Biochemist: The target is a methylated-DNA-[protein]-cysteine S-methyltransferase DNA binding domain-containing protein from Gammaproteobacteria, possibly just one domain of it: MTDRTVFYQTLAGIPQGYYTSYGRLADLCGVHVRQVQAWLRTLPRDTELPWFRIINSQRKITEHPGAPRQYQRLAEEGLIPDDRGRFPLDRYWPTSAPAGQNIKETQVRS

The starting antibody Fv, numbered sequentially along each chain, is: VH: QVQLKQSGPGLVQPGGSLSITCTVSGFSLTSYDVHWVRQSPGKGLEWLGVITDLGSTAYNTPFTSRLSINKDNSKSQVFFKMNSLQSNDTAIYYCARDNGPLYYNIDYWGQGTLVTVSA VL: DIQMTQSPVILSVSPGERVSFSCRASQSIDDVLHWYQQRTNGSPRLLIKYASILESGIPSRFSGSGSGTDFTLSINSVESEDIADYYCQQNLLTKATFGAGTKLELK

Co-folded model of the target and the binder:
Amino acid sequence: MTDRTVFYQTLAGIPQGYYTSYGRLADLCGVHVRQVQAWLRTLPRDTELPWFRIINSQRKITEHPGAPRQYQRLAEEGLIPDDRGRFPLDRYWPTSAPAGQNIKETQVRS
Amino acid sequence: QVQLKQSGPGLVQPGGSLSITCTVSGFSLTSYDVHWVRQSPGKGLEWLGVITDLGSTAYNTPFTSRLSINKDNSKSQVFFKMNSLQSNDTAIYYCARDNGPLYYNIDYWGQGTLVTVSA
Amino acid sequence: DIQMTQSPVILSVSPGERVSFSCRASQSIDDVLHWYQQRTNGSPRLLIKYASILESGIPSRFSGSGSGTDFTLSINSVESEDIADYYCQQNLLTKATFGAGTKLELK
Repeated sequence: MTDRTVFYQTLAGIPQGYYTSYGRLADLCGVHVRQVQAWLRTLPRDTELPWFRIINSQRKITEHPGAPRQYQRLAEEGLIPDDRGRFPLDRYWPTSAPAGQNIKETQVRS
Repeated sequence: QVQLKQSGPGLVQPGGSLSITCTVSGFSLTSYDVHWVRQSPGKGLEWLGVITDLGSTAYNTPFTSRLSINKDNSKSQVFFKMNSLQSNDTAIYYCARDNGPLYYNIDYWGQGTLVTVSA
Repeated sequence: DIQMTQSPVILSVSPGERVSFSCRASQSIDDVLHWYQQRTNGSPRLLIKYASILESGIPSRFSGSGSGTDFTLSINSVESEDIADYYCQQNLLTKATFGAGTKLELK
């Protein structure tokens, strides 16, 4: 598969009612985060791909012209941010196994 | 075929109002944003505002008090109205489609409407 | 507001020559920069989106490069149909802004 095909399949595979970050999507696709950002920006307006399920690593939507659409699309899937604009941690995909949900993701540094 | 067709040219007296209808085809106003941009010899291309697929609007700051953009989704029409025109508002006015989910990516433009504000 | 500065104001070249258009932003706009062509009496036509992506139907002699604040549109072999004004436009922020344009003339 080409790198862009892997991106399309990974993006399409994010489950409804879940979201991920640019960095995690880049890790899953095996590319630099700037490549994921560029691919997301160039999706057509009528894409069926769930571009709106990608937010920043602080679990917030960053200001951009499409942010109102992104809030609406996530809300339609039951994803509502808290008073600080953060989306629920238990919907951050891929999820860890529920047990031991705090802490220790240490071994890799990048 | 994506098309944006604008109502014809206008002559406006100083202090008068301008109304332009942009009729779109080949896409739905419930799925795309429409922008308004004008072009004059002195100022070049100047972004005026946008009406989104959701019906919300944003206007360039100098125009907020005298510009309104509305639409009728079922008629595929976008309505541009500007009040209190002066001679420096003489320009070609365009409506244009935005094809980007995240950032503006204006891809199709109307033919333009020449508006002259008489001295 | 983000200001877009285009240079030069006019480019005069012979057919078949390579030409480059410069656009500079007053602050970083990443790659959210688009290029438009406007022929006399015509409407703007999208050429390049996101600094470097050629719009469908645009000849491959057109290309774009840059990110951050400095951007370039190039035509690798100018043809007579390329006589036009060329504009850059940023939209990283909600308020889009355009450069003042560069006129291309053939000599």

Structural biologist: All the structures and binding outcomes here come from computation, not measurement.

Biochemist: Does heavy Y103W, in CDR-H3, make the antibody bind better?

Structural biologist: The starting design has no reliable pose, so Y103 has no contacts to name. With tryptophan, predicted binding stays about the same. The pose remains uncertain, and the baseline is unchanged.

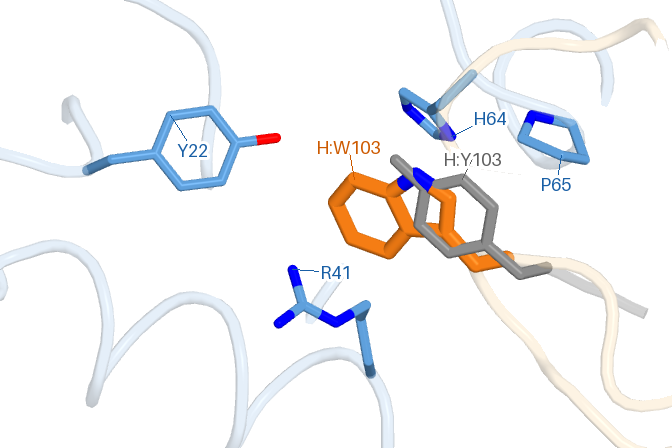
Heavy Y103W near target Y22, R41, H64 and P65, with the old side chain gray, the new one orange and target residues blue. Throughout, dashed lines are the polar contacts of just the one model drawn; a bond that most other predictions lack is treated as absent in the text.

Biochemist: Imagine only heavy D33E, in CDR-H1. How would affinity compare?

Structural biologist: The partners of D33 are also unknown. Predicted affinity is comparable, so D33 stays. Glutamate keeps the charge while adding length, but there is still no trustworthy pose to interpret.

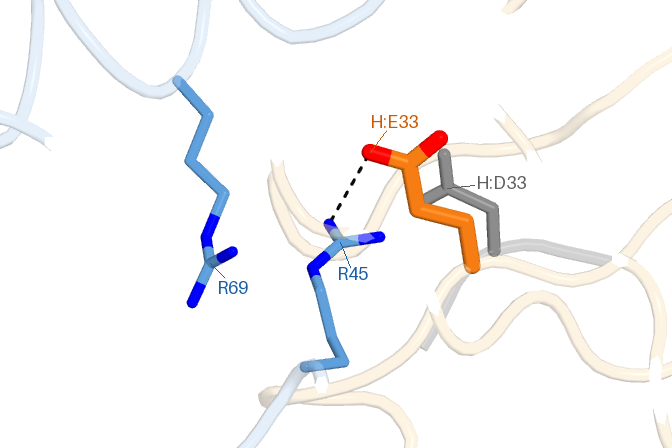
Heavy D33E with target R45 and R69.

Biochemist: Sort heavy D33Y, an aromatic ring in place of that acid: stronger, weaker or no change?

Structural biologist: Weaker, by prediction. The pose is unresolved, so either the lost charge or the added bulk could be responsible.

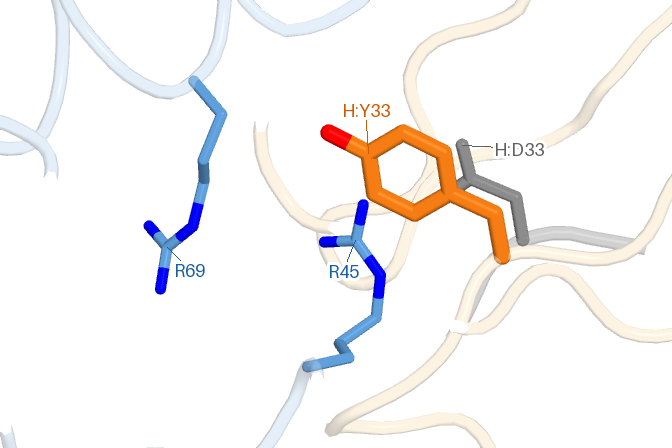
Heavy D33Y beside target R45 and R69.

Biochemist: Does heavy N99T, in CDR-H3, help?

Structural biologist: N99 has no dependable contacts at this stage. No, the mutant is predicted to bind worse. Threonine branches close to the backbone and might alter the loop, but without a settled pose that is speculation.

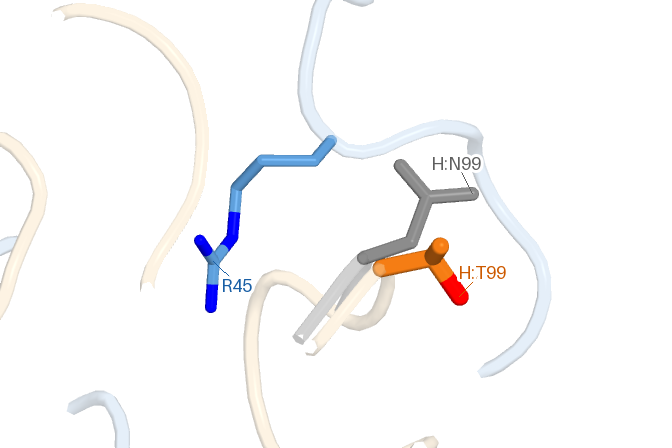
Heavy N99T with target R45.

Biochemist: Suppose we trim that CDR-H1 aspartate with heavy D33A. What happens to affinity?

Structural biologist: It is predicted to fall, again with no clear pose. Both a small and a large neutral residue do worse while glutamate is tolerated, which suggests that the negative charge matters. The starting design remains the baseline.

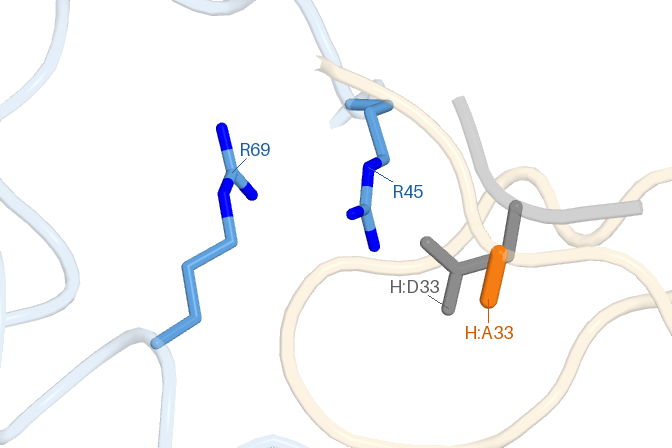
Heavy D33A near target R45 and R69.

Biochemist: Where does light L92Y, in CDR-L3, fall: stronger, weaker or unchanged?

Structural biologist: L92 cannot be placed against the target either. The mutant is a stronger predicted binder and becomes the baseline. A credible pose now emerges, though light Y92 only grazes target P65. So faint a contact hardly explains the gain; the ring may instead support neighbouring loops.

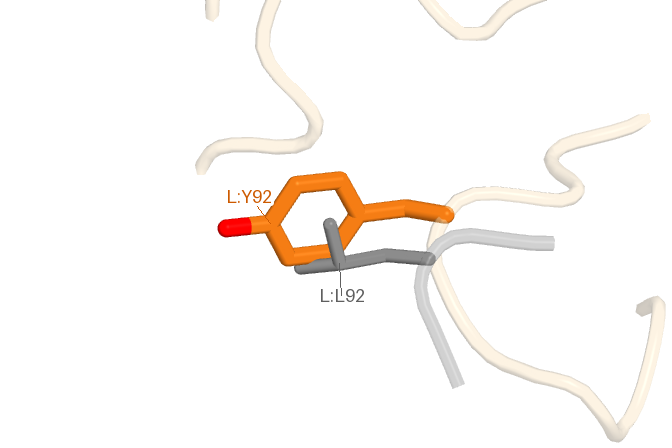
Light L92Y, with no target residue close enough to draw.

Biochemist: Does heavy L102I improve on that baseline?

Structural biologist: L102, in CDR-H3, rests against target L40, R41, W51 and H64, and its backbone hydrogen-bonds to H64 and the backbone of G66. No, predicted binding is about the same. Isoleucine keeps those bonds and the packing except against R41, while heavy S31 and P101 lose contacts with target R45. The patch seems to accept either hydrophobic isomer. Leucine stays.

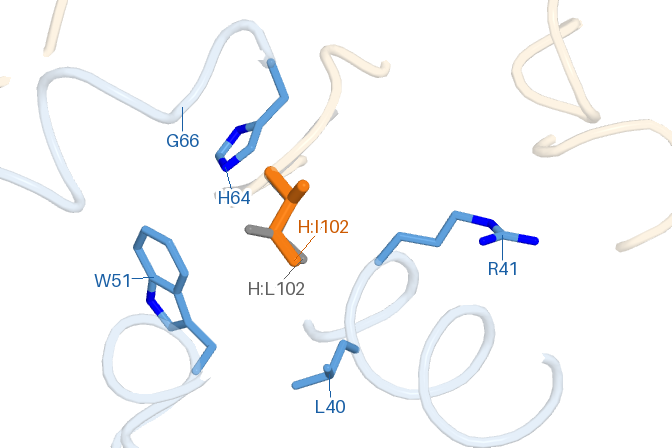
Heavy L102I among target L40, R41, W51, H64 and G66.

Biochemist: Picture the baseline with just heavy N99G. How does it compare?

Structural biologist: N99 now makes a backbone-to-backbone hydrogen bond with target R45. Glycine gives lower predicted affinity, and the pose becomes unreliable. It could in principle form the same bond, so the contacts don't explain this. Perhaps this version of the loop tolerates extra flexibility poorly.

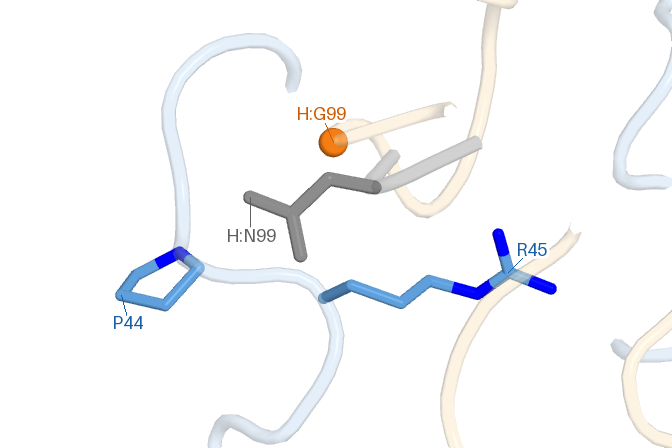
Heavy N99G with target P44 and R45.

Biochemist: Which bin for light V32A, in CDR-L1: stronger, weaker or no change?

Structural biologist: V32 just brushes target R41. Alanine makes a far weaker predicted binder, with no convincing pose. That is a large cost for such a marginal contact, so valine may serve mainly to hold the surrounding loops in shape.

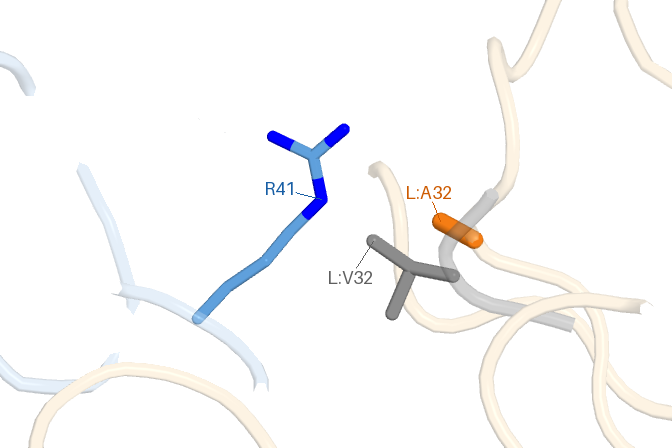
Light V32A laid onto the earlier design's pose, with target R41.

Biochemist: Is binding any better with heavy P101V?

Structural biologist: P101, in CDR-H3, lies against target L43, P44, R45 and W51, with a hydrogen bond from its backbone to R69. Yes, predicted binding goes up, and V101 joins light Y92 in the baseline. Valine keeps R45, W51 and the R69 bond but gives up L43 and P44. Extra contacts are therefore not the explanation. Removing proline's ring may let the backbone settle better while keeping a compact hydrophobic group beside W51.

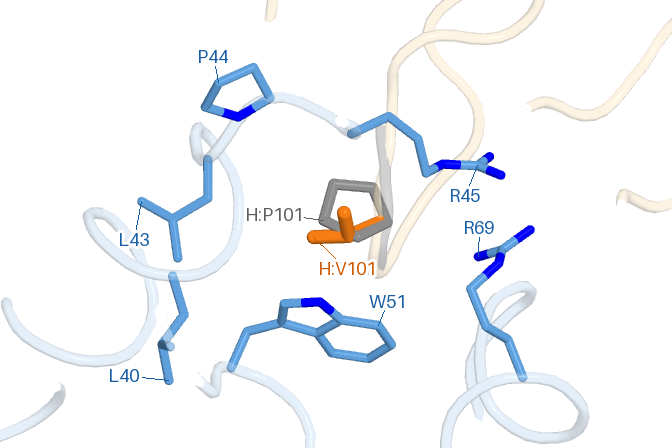
Heavy P101V with target L40, L43, P44, R45, W51 and R69.

Biochemist: Take a version differing only by light L93R, in CDR-L3. How does its affinity compare?

Structural biologist: L93 has no consistent contact with the target. Predicted affinity is roughly unchanged, and arginine finds no steady partner either. The position probably lies outside the interface, and we keep leucine.

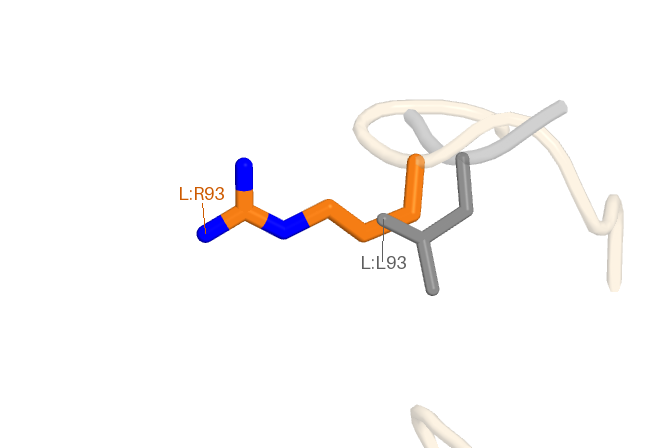
Light L93R, with no target residue near enough to show.

Biochemist: Now classify heavy N99G on the baseline carrying V101: stronger, weaker or the same?

Structural biologist: Here N99 packs against target P44 and hydrogen-bonds to the R45 backbone through both its side chain and its own backbone. The prediction is essentially no change. Glycine retains only a glancing contact with R45, and heavy V101 stops packing on that arginine too. The contacts don't account for this tolerance. Since the same mutation hurts with proline at 101, its effect seems to depend on the rest of the loop. N99 stays.

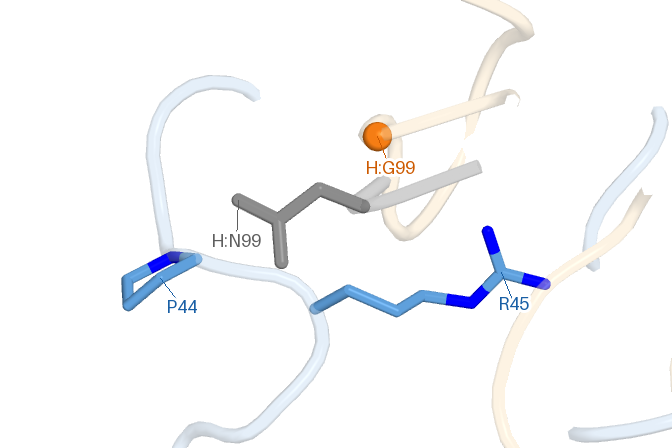
Heavy N99G in the V101 background, near target P44 and R45.

Biochemist: Does heavy V101E strengthen binding? The valine sits against target R45 and W51, and its backbone bonds to R69.

Structural biologist: No, it is predicted to bind far worse, and no dependable pose remains. Nearby arginines might seem to invite an acid, but proline and valine both present nonpolar surfaces to W51. Burying a carboxylate there probably costs more than any charge pairing repays.

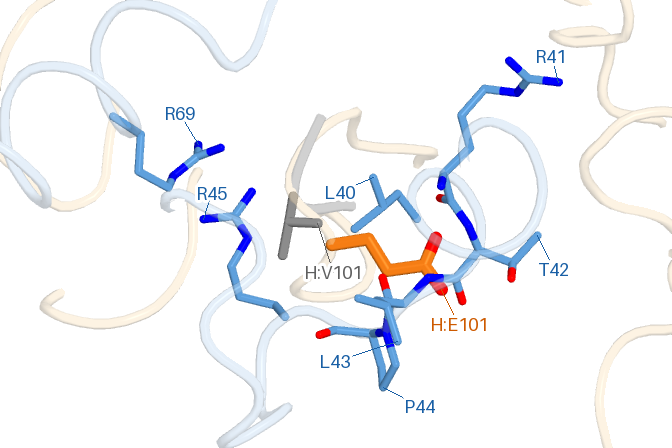
Heavy V101E laid onto the earlier design's pose, with target L40 through R45 and R69.

Biochemist: Imagine heavy D98W, at the base of CDR-H3. What becomes of affinity?

Structural biologist: D98 forms a salt bridge with target R45. With tryptophan, predicted affinity is much higher, making this the new baseline. W98 itself only skims R45, but the interface shifts around it. Heavy Y32 gains packing and a hydrogen bond with target D46, and light D30 gains a salt bridge with target R41. Meanwhile heavy L54 leaves target Q72, and the backbones of heavy N99 and G100 lose their hydrogen bonds to R45. I infer that the bulky ring reshapes the loop and seats the antibody better, outweighing the lost salt bridge.

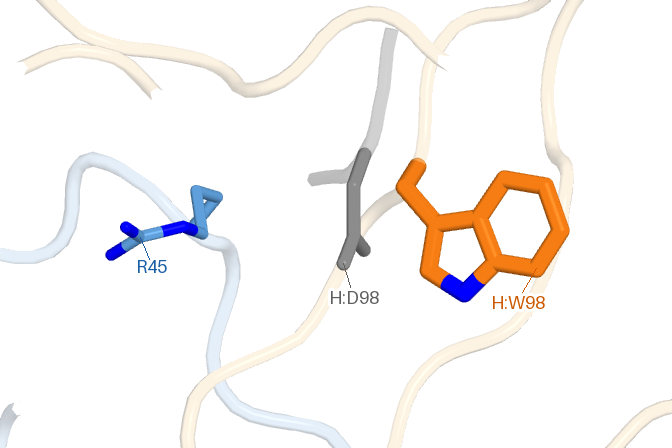
Heavy D98W beside target R45.

Biochemist: And heavy Y104I, also in CDR-H3: stronger, weaker or no change?

Structural biologist: Y104 leans on target P65. Isoleucine is predicted to be far weaker and is not kept. It still packs against P65, and light D31 even gains packing on target R41, so the contacts alone don't explain the drop. A flat aromatic ring may fit proline better, or brace CDR-H3 in a way isoleucine cannot.

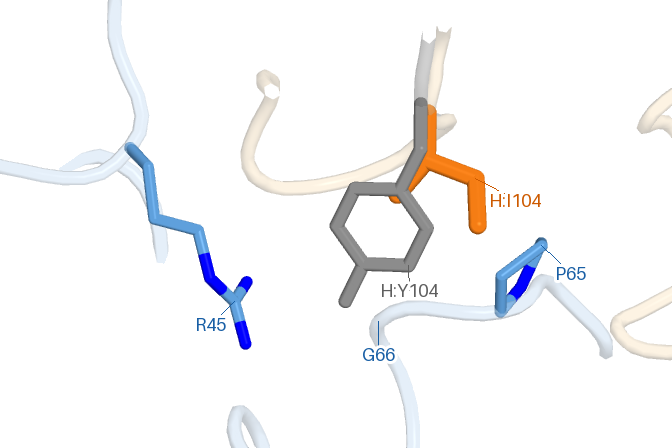
Heavy Y104I with target R45, P65 and G66.

Biochemist: Which design comes out best overall?

Structural biologist: The one carrying light L92Y and heavy D98W/P101V. It has a confidently modelled interface and far better predicted binding than the start: VH: QVQLKQSGPGLVQPGGSLSITCTVSGFSLTSYDVHWVRQSPGKGLEWLGVITDLGSTAYNTPFTSRLSINKDNSKSQVFFKMNSLQSNDTAIYYCARWNGVLYYNIDYWGQGTLVTVSA VL: DIQMTQSPVILSVSPGERVSFSCRASQSIDDVLHWYQQRTNGSPRLLIKYASILESGIPSRFSGSGSGTDFTLSINSVESEDIADYYCQQNYLTKATFGAGTKLELK

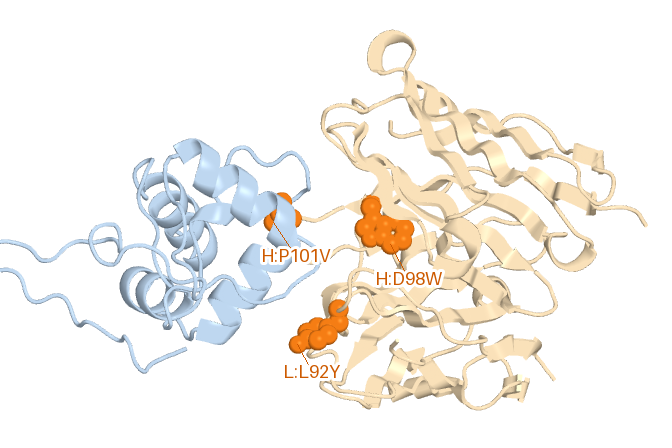
The final complex, with the target pale blue, the binder pale orange and side chains that differ from the start as orange spheres.

Biochemist: So what does this target want from a binder?

Structural biologist: The predictions favor acids for its arginines, arranged around a hydrophobic centre. Heavy D33 pairs with target R45, heavy D53 with R45 and R69, and light D30 and D31 with R41. Of these only D33 is varied, and its variants point to keeping the charge. Light Y50 also packs on R41 and hydrogen-bonds to its backbone, while heavy Y32 engages target R45 and D46, and heavy N99 bonds to the R45 backbone.

At the centre, the models favor valine at heavy 101 and leucine or isoleucine at 102 against target W51, with the 102 backbone bonding to H64 and G66. Aromatics suit heavy 103, which covers target R41, H64 and P65, and heavy 104, against P65. Heavy W98, light Y92 and light V32 are favored too, probably for shaping the loops more than for touching the target.

The predictions argue against an acid at heavy 101, a neutral residue at heavy 33, isoleucine at heavy 104 and alanine at light 32. Replacing heavy N99 brings no predicted gain and can do harm.